Designing a minibinder for a glutaredoxin

A surface that mixes acidic side chains, tyrosine rings and exposed backbone poses an awkward chemical problem. Each of these groups is at least partly content in water, so a binder has to replace the interactions it displaces. The site here had that mixture, and it belonged to the glutaredoxin of Porcincola intestinalis. All structures and binding outcomes below were computed, and none was measured.

Target sequence: MKQVKAFILSGCPYCKKARLAYNELCENNASYREVPVDWILEDQQPDIADQYDYYYTPTMYVDEQKVYESHPGQTYEEIRDEVEKVLKAALA

Starting binder, a helical protein of 65 residues: QNFSPAEEAEIEAIAEIAIRRARRKYPLTEADKEQIVSMVRDLFFEGEPGEIVDRVLAELHKLLN

Folding the sequences together gives this model.
């Protein structure tokens, strides 16, 4: 099982939506709860965040491979679909 | 818009986050950094820090592409 690193920023609305989507997915599928996810606050751990090549938050890596990077205009449903892809990639 | 010293410090902190992210993708001049600070000032009362950073970076992407 692979590890997920999710880079987020305090007060980021897309990050809040991704966290809500993660919670929803885990409530509806017990297998997703088994994926280790490290939620890294960029503003609290900037030295870790600087080691990764992303432009928008949230951005999610599975074993150091970028799988999802958000962009302006994403809906909750689009974010949820992307978070689910990340969780499936970690389980694959 | 006149900002208090505390607000100016917060504006600079938000701008620094945006600068750190933007320089991963673009070589930033000092003028670019000043533009980022200006965008943060313009948006300061319009949302949360993370929202401001997201909007600044989206606008910068348009300007530099």
């Amino acid at each position: 099982m692979k590890q997920v690193k999710a880079f987020i920023l305090s007060g980021c609305p897309y990050c809040k939506k991704a966290r809500l989507a993660y919670n929803e997915l885990c409530e509806n599928n017990a297998s997703y709860r088994e994926v280790p996810v490290d939620w890294i606050l960029e503003d609290q751990q900037p030295d870790i965040a600087d080691q990764y090549d992303y432009y928008y938050t949230p951005t999610m890596y599975v074993d150091e491979q970028k799988v999802y990077e958000s962009h302006p205009g994403q809906t909750y449903e689009e974010i949820r679909d992307e978070v689910e892809k990340v969780l499936k990639a970690a389980l694959a | 818009q006149n900002f208090s010293p505390a607000e100016e410090a917060e504006i600079e902190a938000i701008a620094e986050i945006a600068i750190r992210r933007a320089r991963r993708k673009y070589p930033l001049t000092e003028a670019d950094k000043e533009q980022i600070v200006s965008m943060v000032r313009d948006l300061f009362f319009e949302g949360e820090p993370g929202e401001i950073v997201d909007r600044v970076l989206a606008e910068l992407h348009k300007l530099l592409n």

Each design made one substitution in the reference, meaning the best binder up to that point, and was compared with it.

The first design carried A6E, in helix 1, where the alanine made no lasting contact with the target. This binder was predicted to bind about as avidly as the reference. The glutamate found no partner either, and although the binder's I17 now rested against the target's D43, the substitution was not kept.

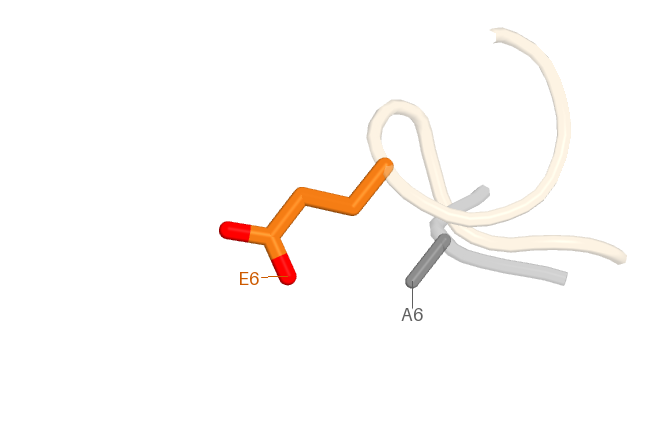
A6E has no target residue near enough to draw; close-ups show the old side chain in gray, the new one in orange and target residues in blue. Here and below, any dashes link polar atoms that lie close in one sampled model; the discussion ignores those that don't recur across predictions.

R20M replaced a helix 1 arginine that formed a salt bridge with the target's D50. This design underperformed the reference in predicted binding, and it could not be placed on the target with confidence. Methionine has much of arginine's length but no charge, so the lost ion pair was the likely cost.

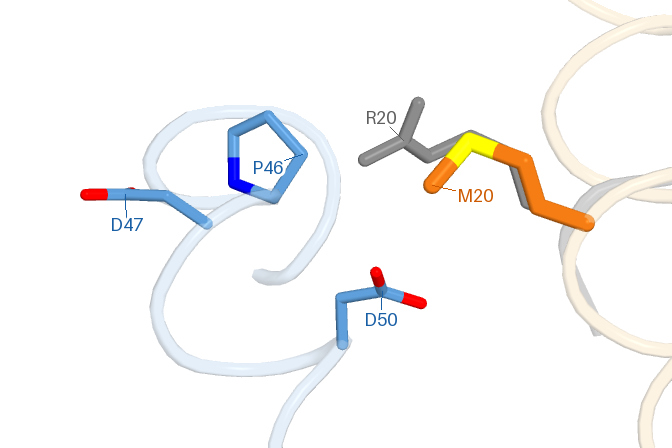
R20M beside the target's P46, D47 and D50.

R21E changed the next arginine, which paired with the target's E42, lay against Y54 and T57, and hydrogen-bonded to the backbone of Y55. Computed binding was severely impaired, and no reliable complex emerged. Glutamate cannot donate that hydrogen bond, and it would probably repel E42.

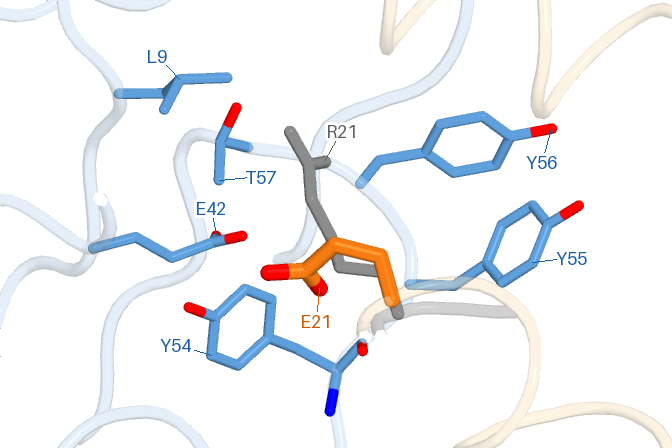
R21E laid onto the earlier design's pose, near the target's E42, Y54, Y55 and T57.

R20E put an acid in place of the arginine that paired with the target's D50. The binder was expected to bind far less avidly than the reference, and its position was uncertain. Removing the charge had hurt and reversing it hurt more, as would be expected if this position needed to complement D50.

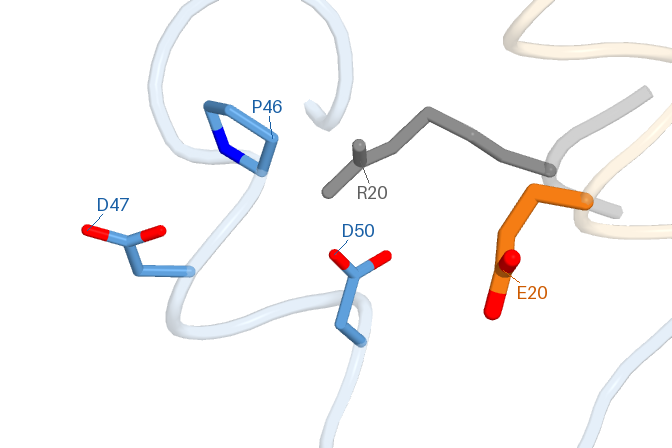
R20E with the target's P46, D47 and D50.

In helix 3, L57H replaced a leucine that leaned on the target's Y55 and hydrogen-bonded to it through the backbone. The design fell short of the reference in predicted binding and had no dependable pose. A flat, polar imidazole was probably a poor stand-in for leucine's aliphatic surface.

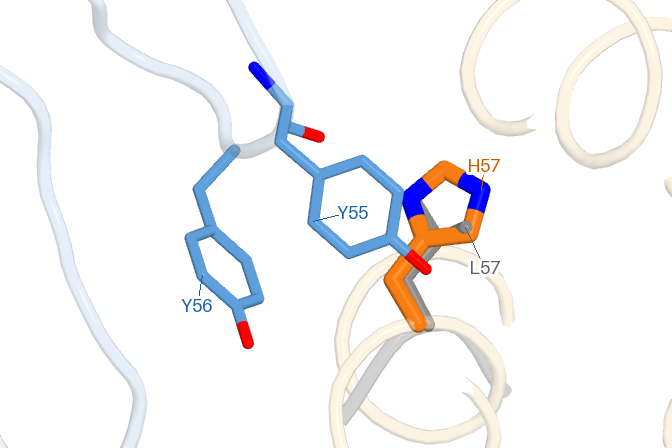
L57H next to the target's Y55 and Y56.

L60W enlarged a leucine farther along helix 3 that only grazed the target's Y55. Modelled binding was essentially unchanged, and the reference stayed. Tryptophan also just brushed Y55, which suggested that this position lay too far toward the edge for bulk to help.

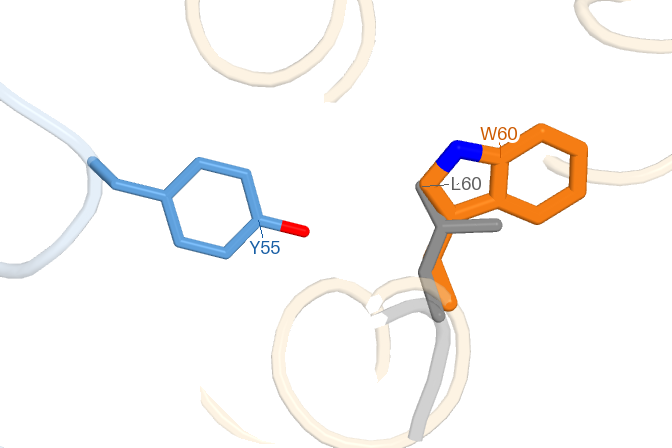
L60W and the target's Y55.

H61E altered the neighboring histidine, which was in marginal contact with the target's Y55 and Y56. This binder was predicted to bind more avidly, and it became the reference. The glutamate hydrogen-bonded to Y56. A carboxylate is a good acceptor for a tyrosine hydroxyl, and turning a glancing contact into a defined one plausibly explained the gain.

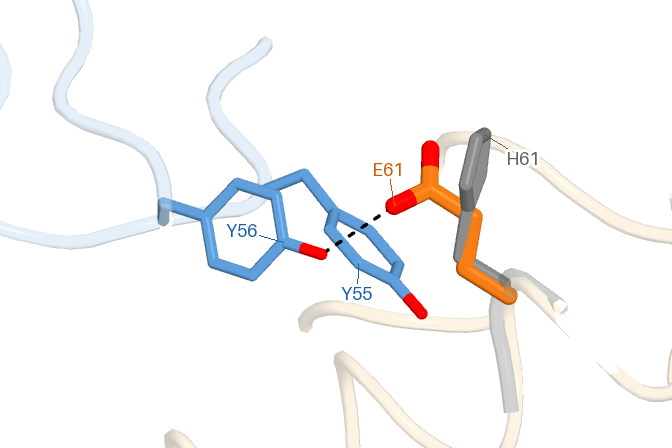
H61E alongside the target's Y55 and Y56.

K25N, made with E61 in place, shortened a helix 1 lysine that lay against the target's Y55. The design trailed the reference by a wide margin in computed binding, with no trustworthy placement. Lysine can lay its hydrocarbon stem along an aromatic ring and bring a positive charge near it, and asparagine probably supplied neither interaction.

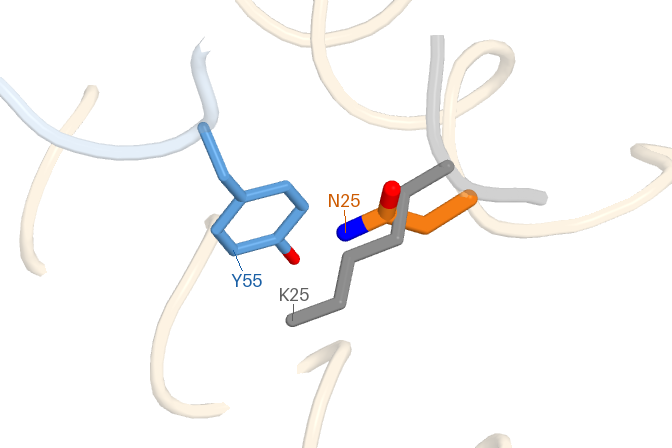
K25N near the target's Y55.

R23K exchanged one basic residue for another at a helix 1 position that had no persistent contact with the target. Predicted binding improved, and the design became the reference, now holding E61 and K23. The lysine stayed clear of the target too. The binder's E61 gained packing against the target's Y56, but the contacts did not explain how a change at position 23 helped.

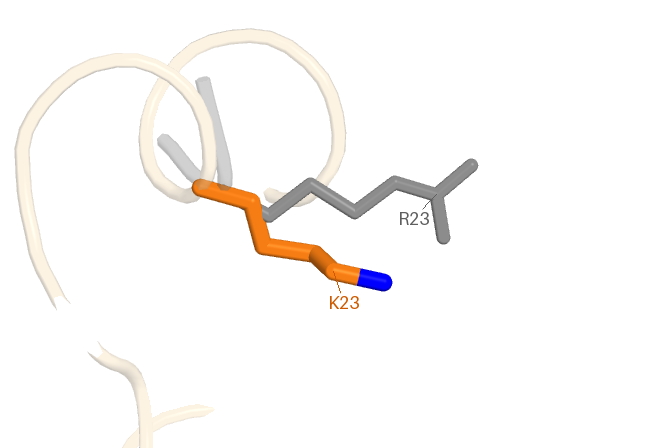
R23K, with no target residue close enough to be drawn.

K25E put a negative charge where the lysine rested on the target's Y55. This binder was expected to bind much less avidly than the reference, and no convincing complex was found. Both asparagine and glutamate had now fared badly, so the position seemed to need lysine's reach, its positive charge or both.

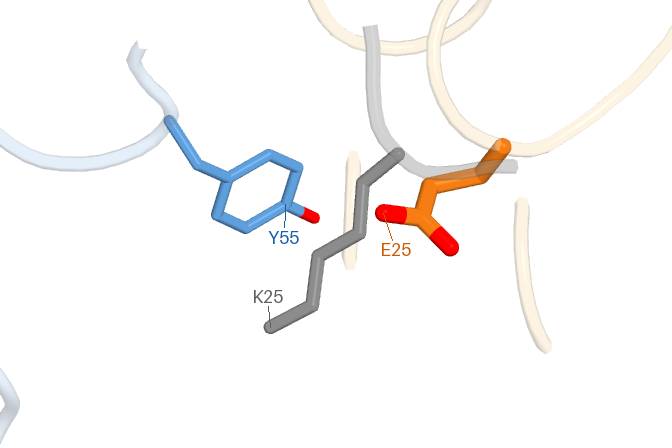
K25E beside the target's Y55.

E51Q neutralized a helix 3 glutamate that packed against the target's P13 and made a backbone-to-backbone hydrogen bond with G11. The design underperformed the reference in modelled binding. Glutamine kept both interactions, so the contacts offered no explanation. The negative charge may have mattered, perhaps by stabilizing the start of the binder's helix.

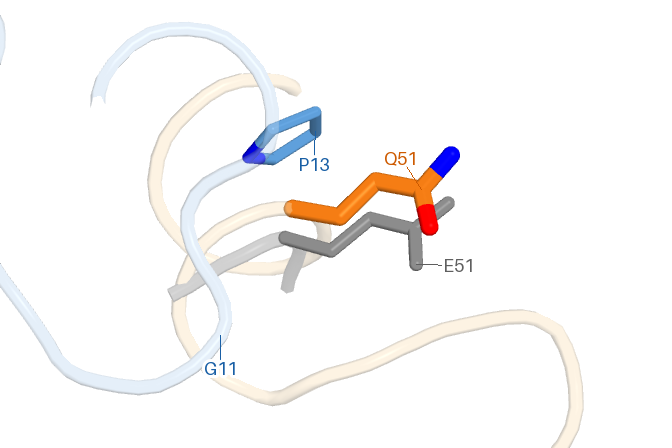
E51Q with the target's G11 and P13.

Y26W enlarged a tyrosine in the loop after helix 1 that sat against the target's Y55. Relative to the reference, predicted binding was impaired. Tryptophan made only glancing contact with Y55. The binder's G50 gained a backbone hydrogen bond to the target's G11, but R21 lost its packing on the target's Y54, as did E61 on Y56. The larger ring apparently shifted the fit around these tyrosines.

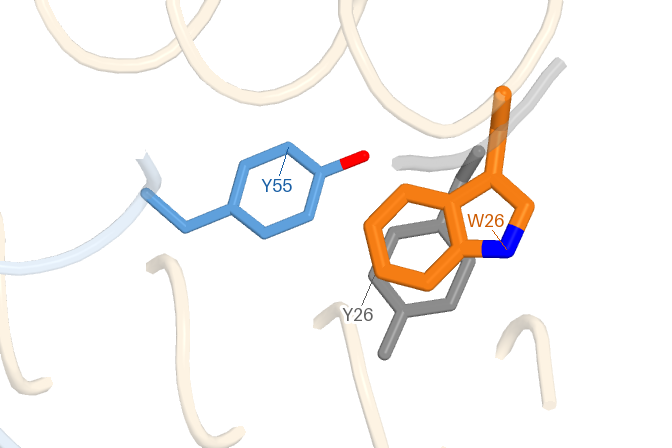
Y26W and the target's Y55.

L57F placed an aromatic ring where leucine had packed and backbone-bonded against the target's Y55. The binder was predicted to bind far less avidly than the reference, and its pose was unresolved. Because phenylalanine is nonpolar, histidine's polarity could not be the whole story at this position. A rigid ring of either kind probably fitted poorly.

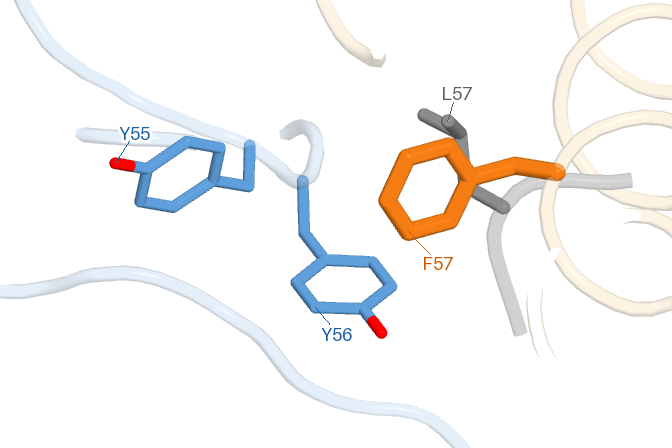
L57F next to the target's Y55 and Y56.

P49M replaced a proline at the start of helix 3 that scarcely reached the target's L9 and S10. This design greatly outperformed the reference in computed binding and took its place, adding M49 to K23 and E61. The methionine packed against the target's L9 and D43, while the binder's R24 gave up its packing on Y54. A long, flexible, nonpolar side chain probably covered surface that proline's compact ring had left exposed.

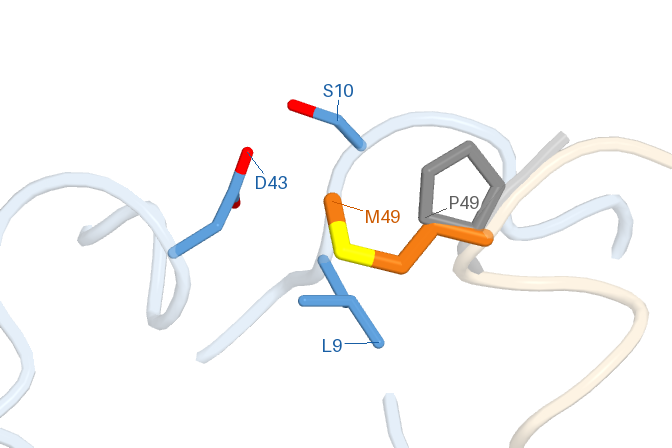
P49M among the target's L9, S10 and D43.

M49E then exchanged that methionine, with its contacts to the target's L9 and D43, for an acid. Predicted binding was sharply impaired. Glutamate made no stable contact with the target. The binder's R21 lost its hydrogen bond and packing with T57, and R24 left D53 and packed on Y54 again. A carboxylate would suit neither the greasy L9 nor the acidic D43, which suggested that methionine's benefit came from its chemistry and not simply from removing proline.

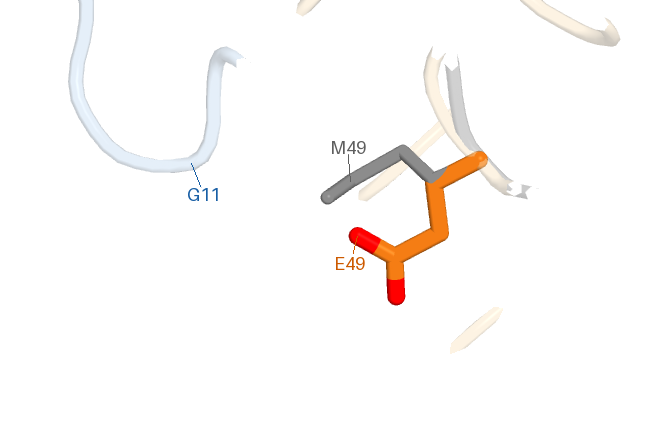
M49E near the target's G11, with the old binder laid onto the new pose.

L57M offered an unbranched side chain in place of the leucine that packed and backbone-bonded against the target's Y55. The binder was expected to bind about as avidly as the reference, so leucine stayed. Methionine preserved both interactions and also reached Y56, and the binder's E61 gained a backbone hydrogen bond with Y55. These additions brought no clear predicted benefit, but the result fitted a position that accepted pliable nonpolar chains and resisted rings.

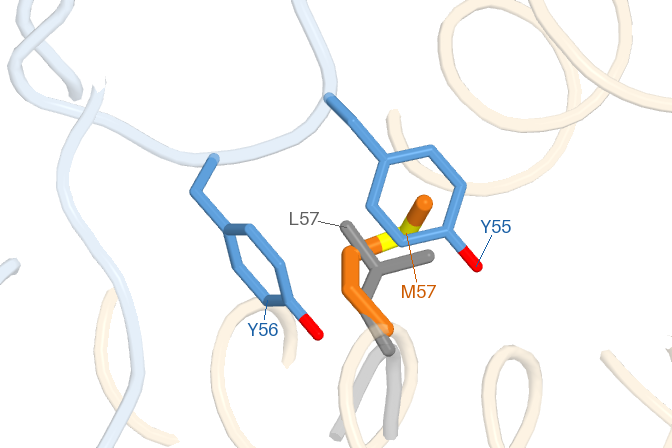
L57M alongside the target's Y55 and Y56.

G50R added a long side chain to a helix 3 glycine whose backbone hydrogen-bonded to that of the target's S10. The design fell far below the reference in modelled binding and could not be positioned reliably. Backbones must come very close to bond this way, and arginine probably had no room.

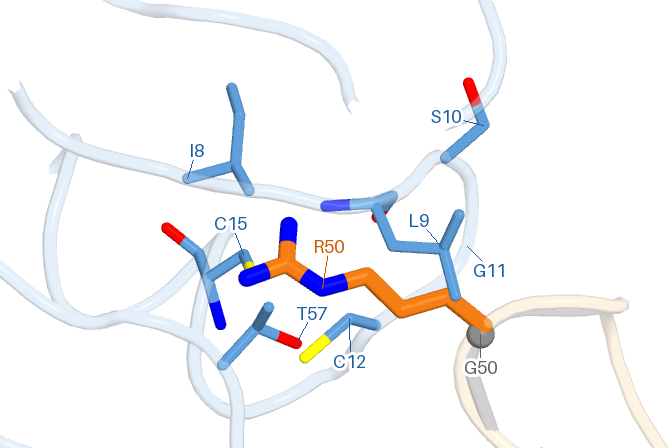
G50R laid onto the earlier design's pose, near the target's L9, S10, G11, C12 and T57.

G50V put a smaller, uncharged side chain on the same glycine, the backbone partner of the target's S10. Predicted binding was again heavily impaired, with no credible pose. Arginine and valine have little in common, so the simplest inference was that the space called for glycine's lack of a side chain.

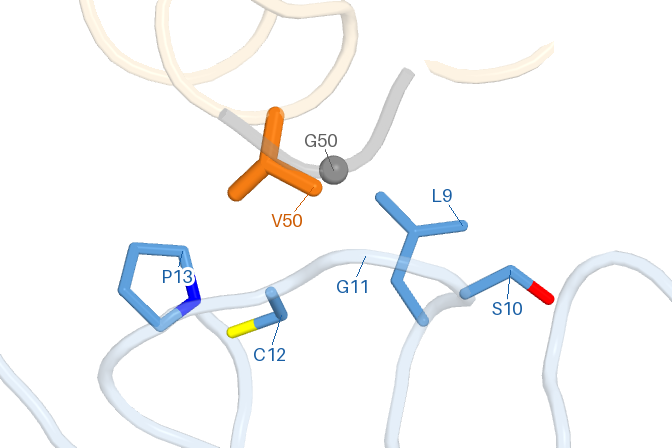
G50V against the target's L9, S10, G11, C12 and P13.

The best design overall carried R23K, P49M and H61E. It was predicted to bind far better than the starting binder, and its interface was modelled with confidence.

Final binder: QNFSPAEEAEIEAIAEIAIRRAKRKYPLTEADKEQIVSMVRDLFFEGEMGEIVDRVLAELEKLLN

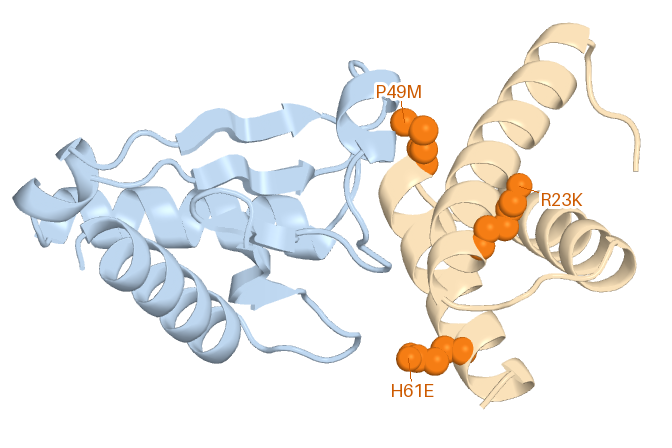
The whole final complex, with the target in pale blue, the binder in pale orange and the side chains that differ from the start as orange spheres.

The predictions favored a binder that met this target's acidic patch with positive charge. On helix 1, R20 and R24 paired with the target's D50, and R21 paired with E42 while packing on Y54, Y55 and T57. R21 and R24 also hydrogen-bonded to the target's backbone. Acids at binder position 20 or 21 were strongly disfavored, and a neutral methionine at 20 was costly too. Lysine was preferred to arginine at 23, for reasons that remained unclear.

Around the target's Y55, the predictions favored fit over bulk: a long, basic lysine at binder position 25, tyrosine over tryptophan at 26, and leucine or methionine at 57, where rings were best avoided. At 61 they favored glutamate, which could hydrogen-bond to the target's Y56.

Along the target's loop from L9 to P13, they favored close backbone contact flanked by nonpolar packing. That meant glycine at binder position 50, glutamate over glutamine at 51, and a flexible hydrophobic methionine at 49 to join I17 and V53 on the target's L9. The things to avoid there were an acid at 49 and added bulk at 50.